# Shaping a minibinder against a HigA antidote protein

A binder that covers a mixed surface has to bury its nonpolar side chains without stranding the charged and polar groups among them. This site, on a HigA family addiction module antidote protein from the Terrabacteria group, posed that problem: its helices and loops set aromatic rings and methionine beside glutamates and asparagines. All structures and binding effects here were computed, not measured.

Target sequence: MNIMANIRRFHPGMYIKETLEAMEMTAREFSARTGIYERTLSAIINGNEDITFDIAYKLSLYFYNSVNYWTNLQNQYNLYTYEIESEKEL

Starting minibinder, 83 residues: MKKLKDMSKKEQAEYLREIRESVGKISEDEMEEILEDLIEQIGPEEISYIIEGLKEGVPDASEEEFLRQALQELIIVILRSLR

Co-folded model of the target and the binder:
Amino acid sequence: MNIMANIRRFHPGMYIKETLEAMEMTAREFSARTGIYERTLSAIINGNEDITFDIAYKLSLYFYNSVNYWTNLQNQYNLYTYEIESEKEL
Amino acid sequence: MKKLKDMSKKEQAEYLREIRESVGKISEDEMEEILEDLIEQIGPEEISYIIEGLKEGVPDASEEEFLRQALQELIIVILRSLR
């Protein structure tokens, strides 16, 4: 499954998961580098927790991108899932 | 500069992970050279999706910021294909 091919369909945690797998980096190592608690990281990776502003800031430092990159990804995912669920209910 | 095509899969993976770890320190000129080599490794559909996603995620990015993000995303795509 190529998360880069359809970024809106996947929780931003999938990008993090794919990166850790590609880099052969453990969640513990990533937690240490970013300052994100392992429990929070696991919840985000599994799609059970949104990327907050605080988390987005920490991610931006590791990925050398902006906080807006992460908040936009989260918002796009939320909009996509809302649209899909709304269509099914109508 | 040694090209990815002249490396074994193991050498490619080690090289790409090293580049990813140093991505904040790489000059724009170096990033462009590396990107050219990486683009040869992947198909045009993958490149299109990466560019499209970047425009949505960082619409106000400088040219250097855009290149740095594209480099990171291409690296991950290629590393995954090597597994």

Each step mutated the working design, the best one up to that point, and was judged against it. Mutated positions always belong to the binder.

## The surface around target A22

With R to L at position 80 introduced, the predicted affinity for the target fell. The arginine, on binder helix 4, had formed a salt bridge with target E18, which leucine cannot do. The variant could not be placed reliably on the target, so the missing charge was only a plausible cause. R80 was retained.

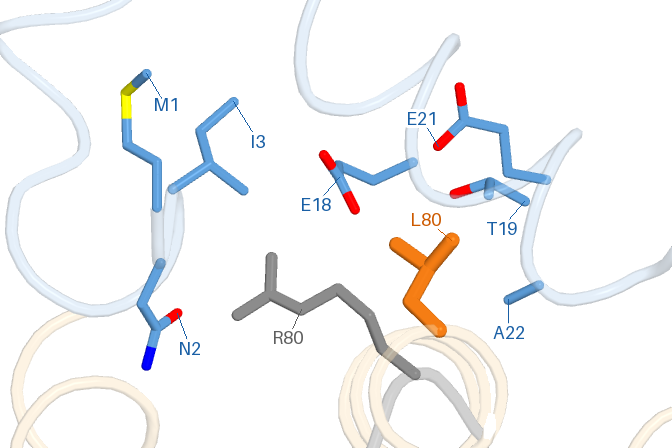
R to L at position 80, laid onto the earlier pose near target E18, T19 and A22, with the old side chain gray, the new one orange and target residues blue. Each close-up shows one of several predicted models, with close polar atoms joined by dashes; the text goes by what most predictions agree on, which may be fewer bonds.

The variant with I to V at position 76 was predicted to bind about equally well. On helix 4, isoleucine had rested against target T19 and A22. Valine, also branched and nonpolar but one carbon smaller, kept both and touched target E18 too. Without a gain, I76 stayed.

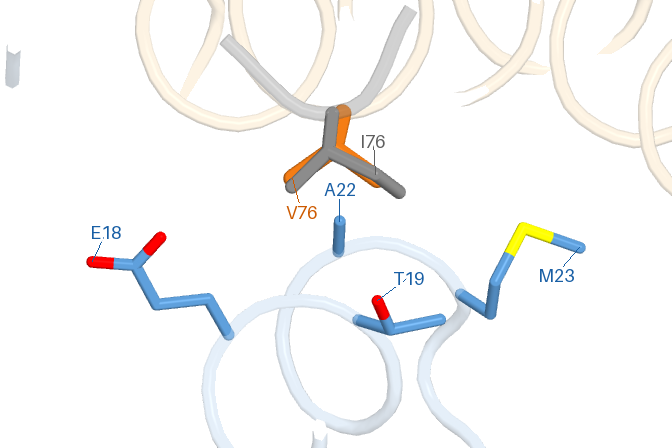
I to V at position 76, with target E18, T19, A22 and M23.

With R to W at position 17, modelled binding suffered. From helix 1, arginine had lain against target M23 and E24, hydrogen bonded to the backbone of A22 and formed a salt bridge with E24. Tryptophan kept only the M23 contact. New contacts elsewhere apparently failed to offset the lost polar bonds, and the mutation was dropped.

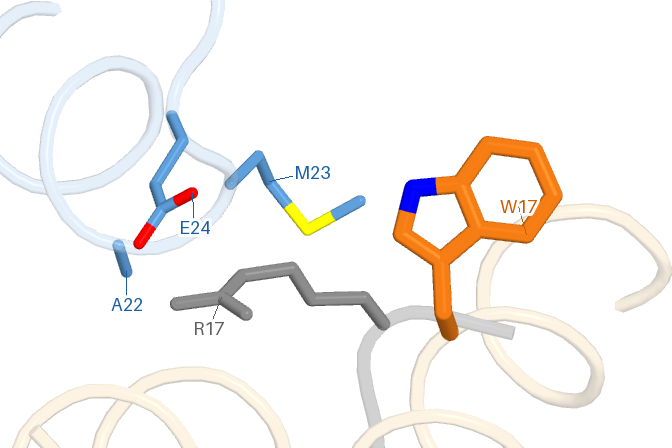
R to W at position 17, with target A22, M23 and E24.

## Target Y69 and the patch around I7

Swapping Q to N at position 69 left an about equally good binder in the prediction. The shorter amide, on helix 4, still leaned on target Y69 but lost its hydrogen bond to target N65. Binder E65 gained hydrogen bonds to target S66, perhaps compensating. The working design was unchanged.

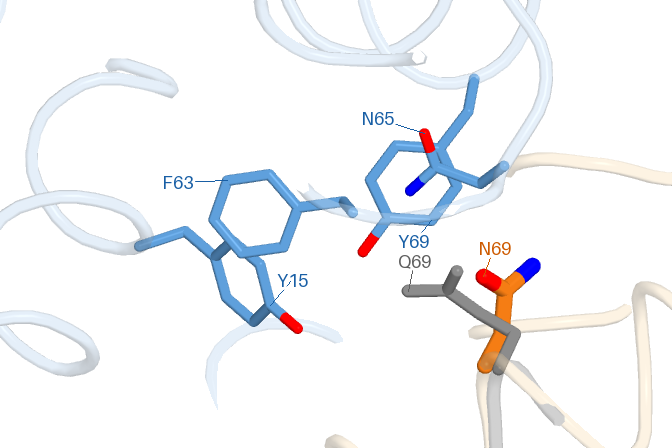
Q to N at position 69, with target N65 and Y69.

Under E to V at position 56, computed binding was better. The glutamate on helix 3 had only grazed target R8 and Q76, whereas valine settled against target I7. Trading a little-used charge for a nonpolar contact probably helped, since burying hydrocarbon releases the water around it. V56 entered the working design.

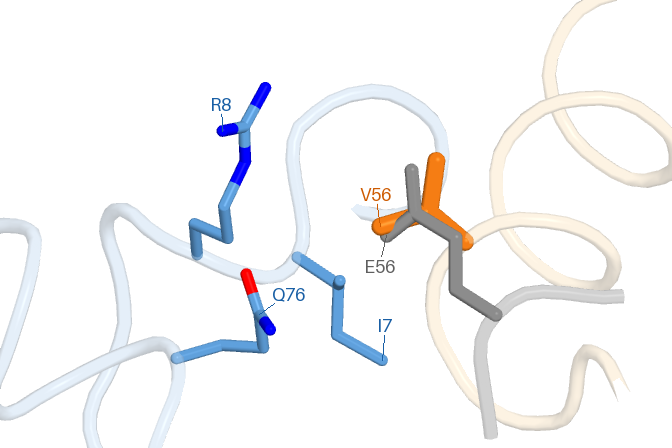
E to V at position 56, with target I7, R8 and Q76.

Together, V to I at position 23, G to N at position 24, V to F at position 58 and Q to L at position 72 rendered the binder far weaker in the prediction. Binder V23 had contacted target Y64, with G24 just brushing it. Binder V58 had met target Y69, and binder Q72 had hydrogen bonded to the backbone of target F63. No trustworthy pose emerged, so neither added bulk nor the lost amide could be singled out. All four were discarded.

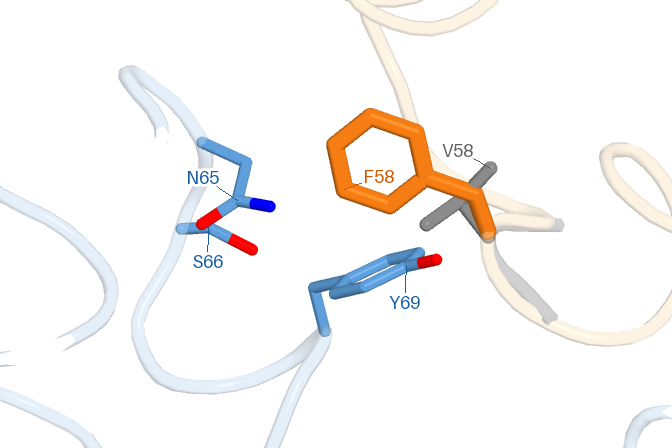
V to F at position 58, with target N65, S66 and Y69.

With Q to F at position 69 introduced, the expected affinity fell. In the working design, glutamine had hydrogen bonded to target Y15, N65 and Y69, while phenylalanine merely rested on N65. Since asparagine had been tolerated without such bonds, a large nonpolar ring may simply have fitted this polar spot poorly. It was not kept.

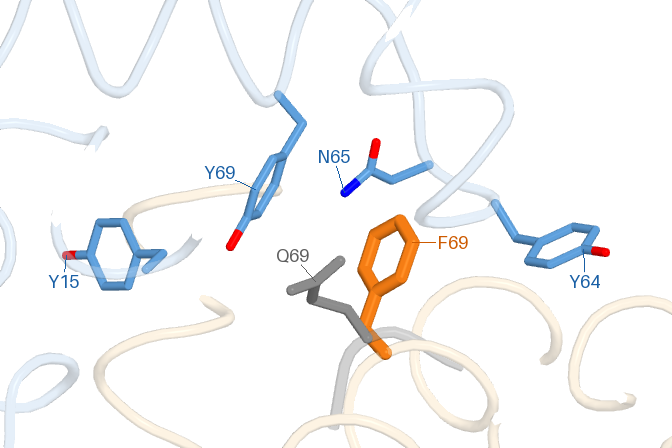
Q to F at position 69, with target Y15, N65 and Y69.

The variant with G to I at position 53 was predicted to bind better. Glycine, on helix 3, had scarcely reached target M4 and I7. Isoleucine extended to target Y15, while binder Y49 and E52 gained contact with target I7, and binder V56 with target L73. Filling this nonpolar space seemed to outweigh losses that included the hydrogen bond from binder Q69 to target Y15. I53 was carried forward.

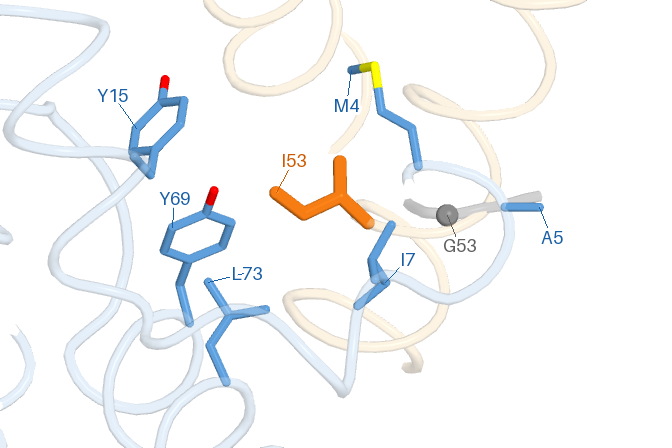
G to I at position 53, with target M4, I7, Y15 and L73.

As for E to S at position 52, modelled binding was essentially unaffected. Both side chains touched target I7 from helix 3, suggesting that neither the length nor the charge of glutamate mattered much there. E52 remained.

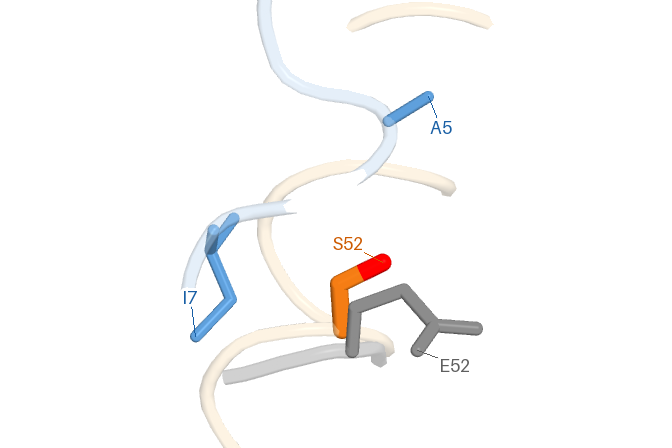
E to S at position 52, with target A5 and I7.

Swapping V to R at position 56 left a far weaker predicted binder. Valine had nestled among target I7, L73 and Q76. Arginine gained a hydrogen bond to Q76, but lost L73 and brought its positive charge close to target R8, while binder Y49 let go of target I7. Repulsion and poorer packing were the likely costs, and V56 stayed.

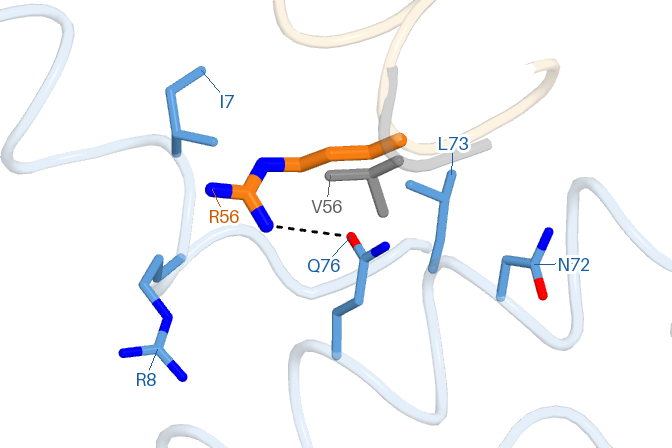
V to R at position 56, with target I7, R8, L73 and Q76.

## Target M23 and the helix leading to it

Under R to K at position 17, V to F at position 23, E to Y at position 45 and L to V at position 79, computed binding was far worse. Lysine kept the charge of arginine but none of its steady contacts with target A22, M23 and E24. Phenylalanine only skimmed target F63 and Y64, tyrosine found target M4, and the new valine still met target A22. The losses on helix 1 offered a plausible explanation, though no mutation was isolated. The set was dropped.

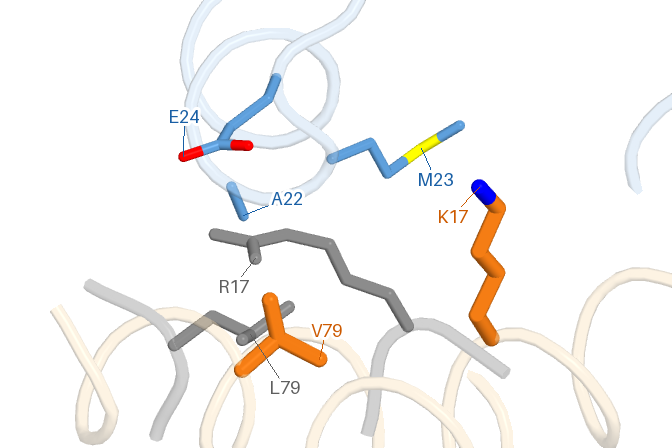
R to K at position 17 and L to V at position 79, with target A22, M23 and E24.

Tried again, I to V at position 76 rendered the binder neither clearly stronger nor weaker in the prediction. Both residues covered target E18, T19 and A22, so the extra carbon again seemed dispensable. The working design kept isoleucine.

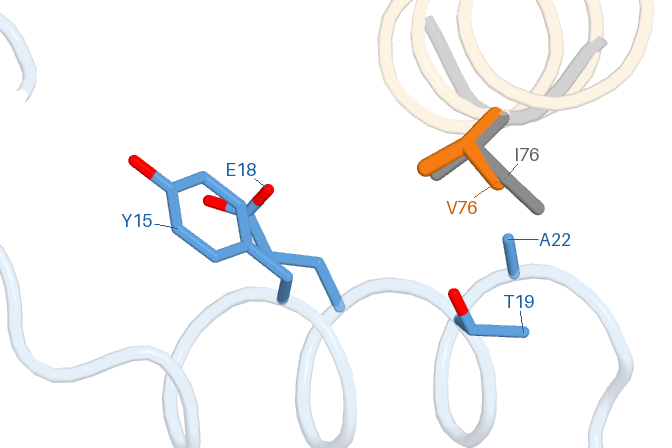
I to V at position 76, with target Y15, E18, T19 and A22.

With R to F at position 20, E to R at position 21, Q to N at position 69 and E to H at position 73 introduced, the predicted affinity rose. On helix 1, R20 had touched target M23 and Y62 and hydrogen bonded to the latter's backbone. Phenylalanine instead lay among target T19, M23 and F63, a largely nonpolar setting suited to a ring. Binder R21 kept contact with target M23 but lost glutamate's salt bridge to target R33.

On helix 4, N69 hardly engaged target N65 and Y69, while H73 preserved the contact with target Y15 and the hydrogen bond to target Y69. Binder I53 also gained target L73, and binder I76 gained target Y15. Better packing may have driven the gain, but the credit belonged to the group, and all four mutations were kept.

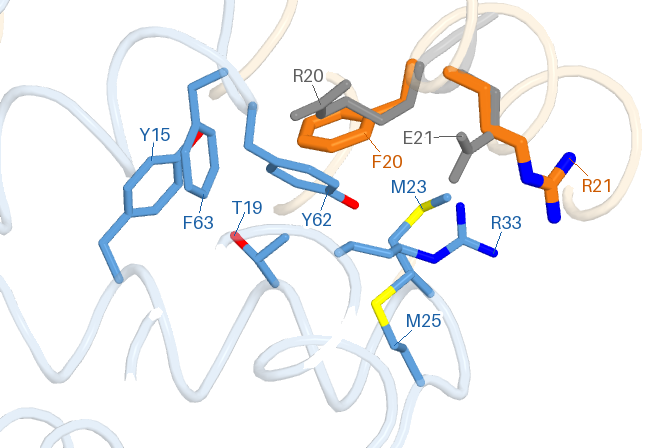
R to F at position 20 and E to R at position 21, with target T19, M23, R33, Y62 and F63.

## Across the site, from target N72 to E24

The variant with P to Y at position 59 was predicted to bind worse. Either residue, in the loop after helix 3, only brushed target N72. Elsewhere, hydrogen bonds appeared and binder I76 lost target Y15, so the contacts gave no clear explanation. Proline, whose rigid ring may have steadied the loop, was retained.

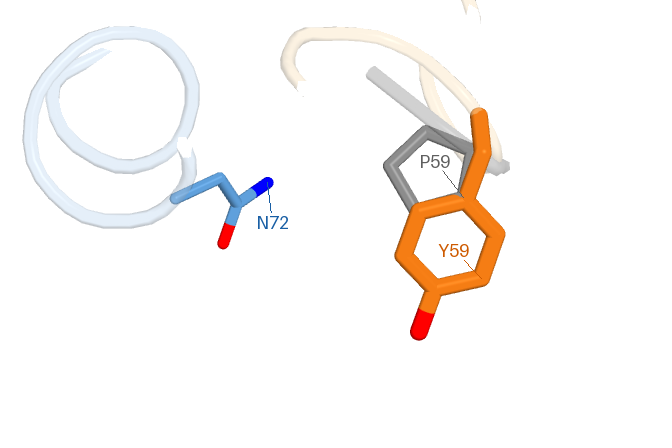
P to Y at position 59, with target N72.

With E to I at position 46, E to W at position 52, H to F at position 73 and R to Y at position 80, modelled binding suffered badly. Isoleucine reached target M4, and tryptophan met target Q76 in place of I7. Phenylalanine touched target Y15 and Y69 without histidine's hydrogen bond, and tyrosine covered target F10, M14 and E18 without arginine's salt bridge. The pose shifted, and binder R17 lost its bond to the backbone of target A22. New nonpolar contacts apparently could not replace these directional ones, and the set was discarded.

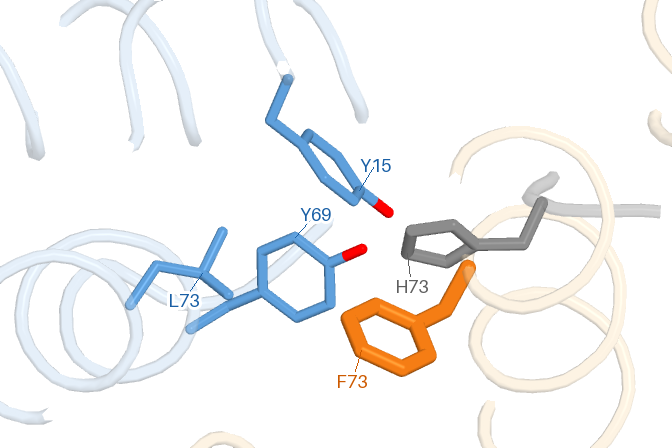
H to F at position 73, with target Y15, Y69 and L73.

Swapping R to L at position 17 left a weaker predicted binder. Like tryptophan, leucine held only target M23, giving up the polar bonds to target A22 and E24. Binder R83 took over both partners, yet apparently could not make up the difference. R17 stayed.

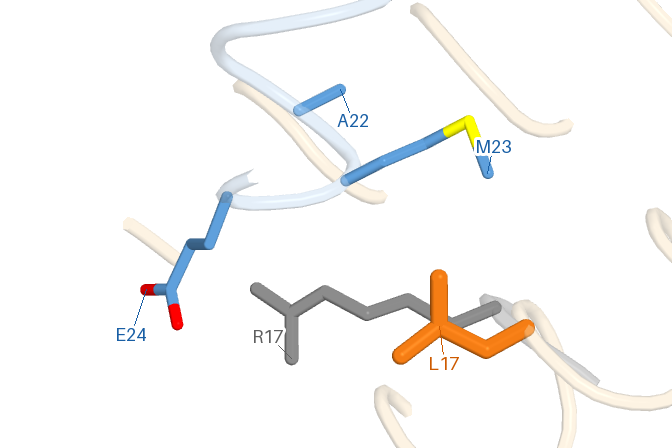
R to L at position 17, with target A22, M23 and E24.

## The whole interface

The best design combined R to F at position 20, E to R at position 21, G to I at position 53, E to V at position 56, Q to N at position 69 and E to H at position 73. It was predicted to bind far better than the start, with a confidently modelled interface.

Final sequence: MKKLKDMSKKEQAEYLREIFRSVGKISEDEMEEILEDLIEQIGPEEISYIIEILKVGVPDASEEEFLRNALQHLIIVILRSLR

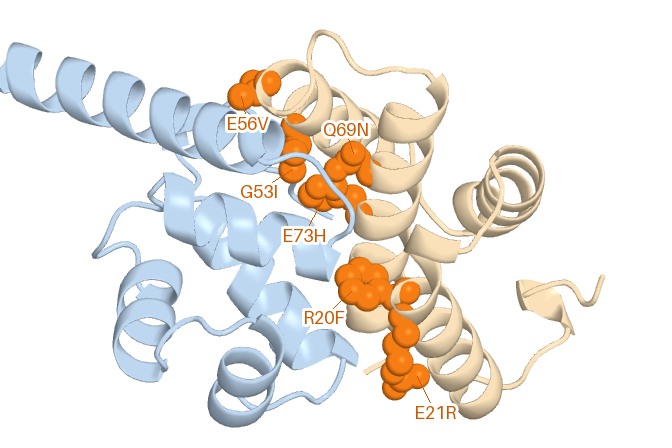
The final complex, with the target pale blue, the binder pale orange and side chains that differ from the start as orange spheres.

The predictions favored nonpolar packing framed by specific polar bonds. The clearest gains came from branched nonpolar side chains at binder positions 53 and 56, against target I7 and L73. Arginine was favored at position 17, facing target E24 and the A22 backbone, and at position 80, facing target E18. As parts of a group, phenylalanine at position 20 suited target M23 and F63, and histidine at position 73 kept a hydrogen bond to target Y69.

Position 76 accepted isoleucine or valine, position 52 glutamate or serine, and position 69 either amide. The predictions argued against a positive charge at position 56 beside target R8, a bulky ring at position 59 or 69, and trading the arginine at position 17 or 80 for a nonpolar side chain.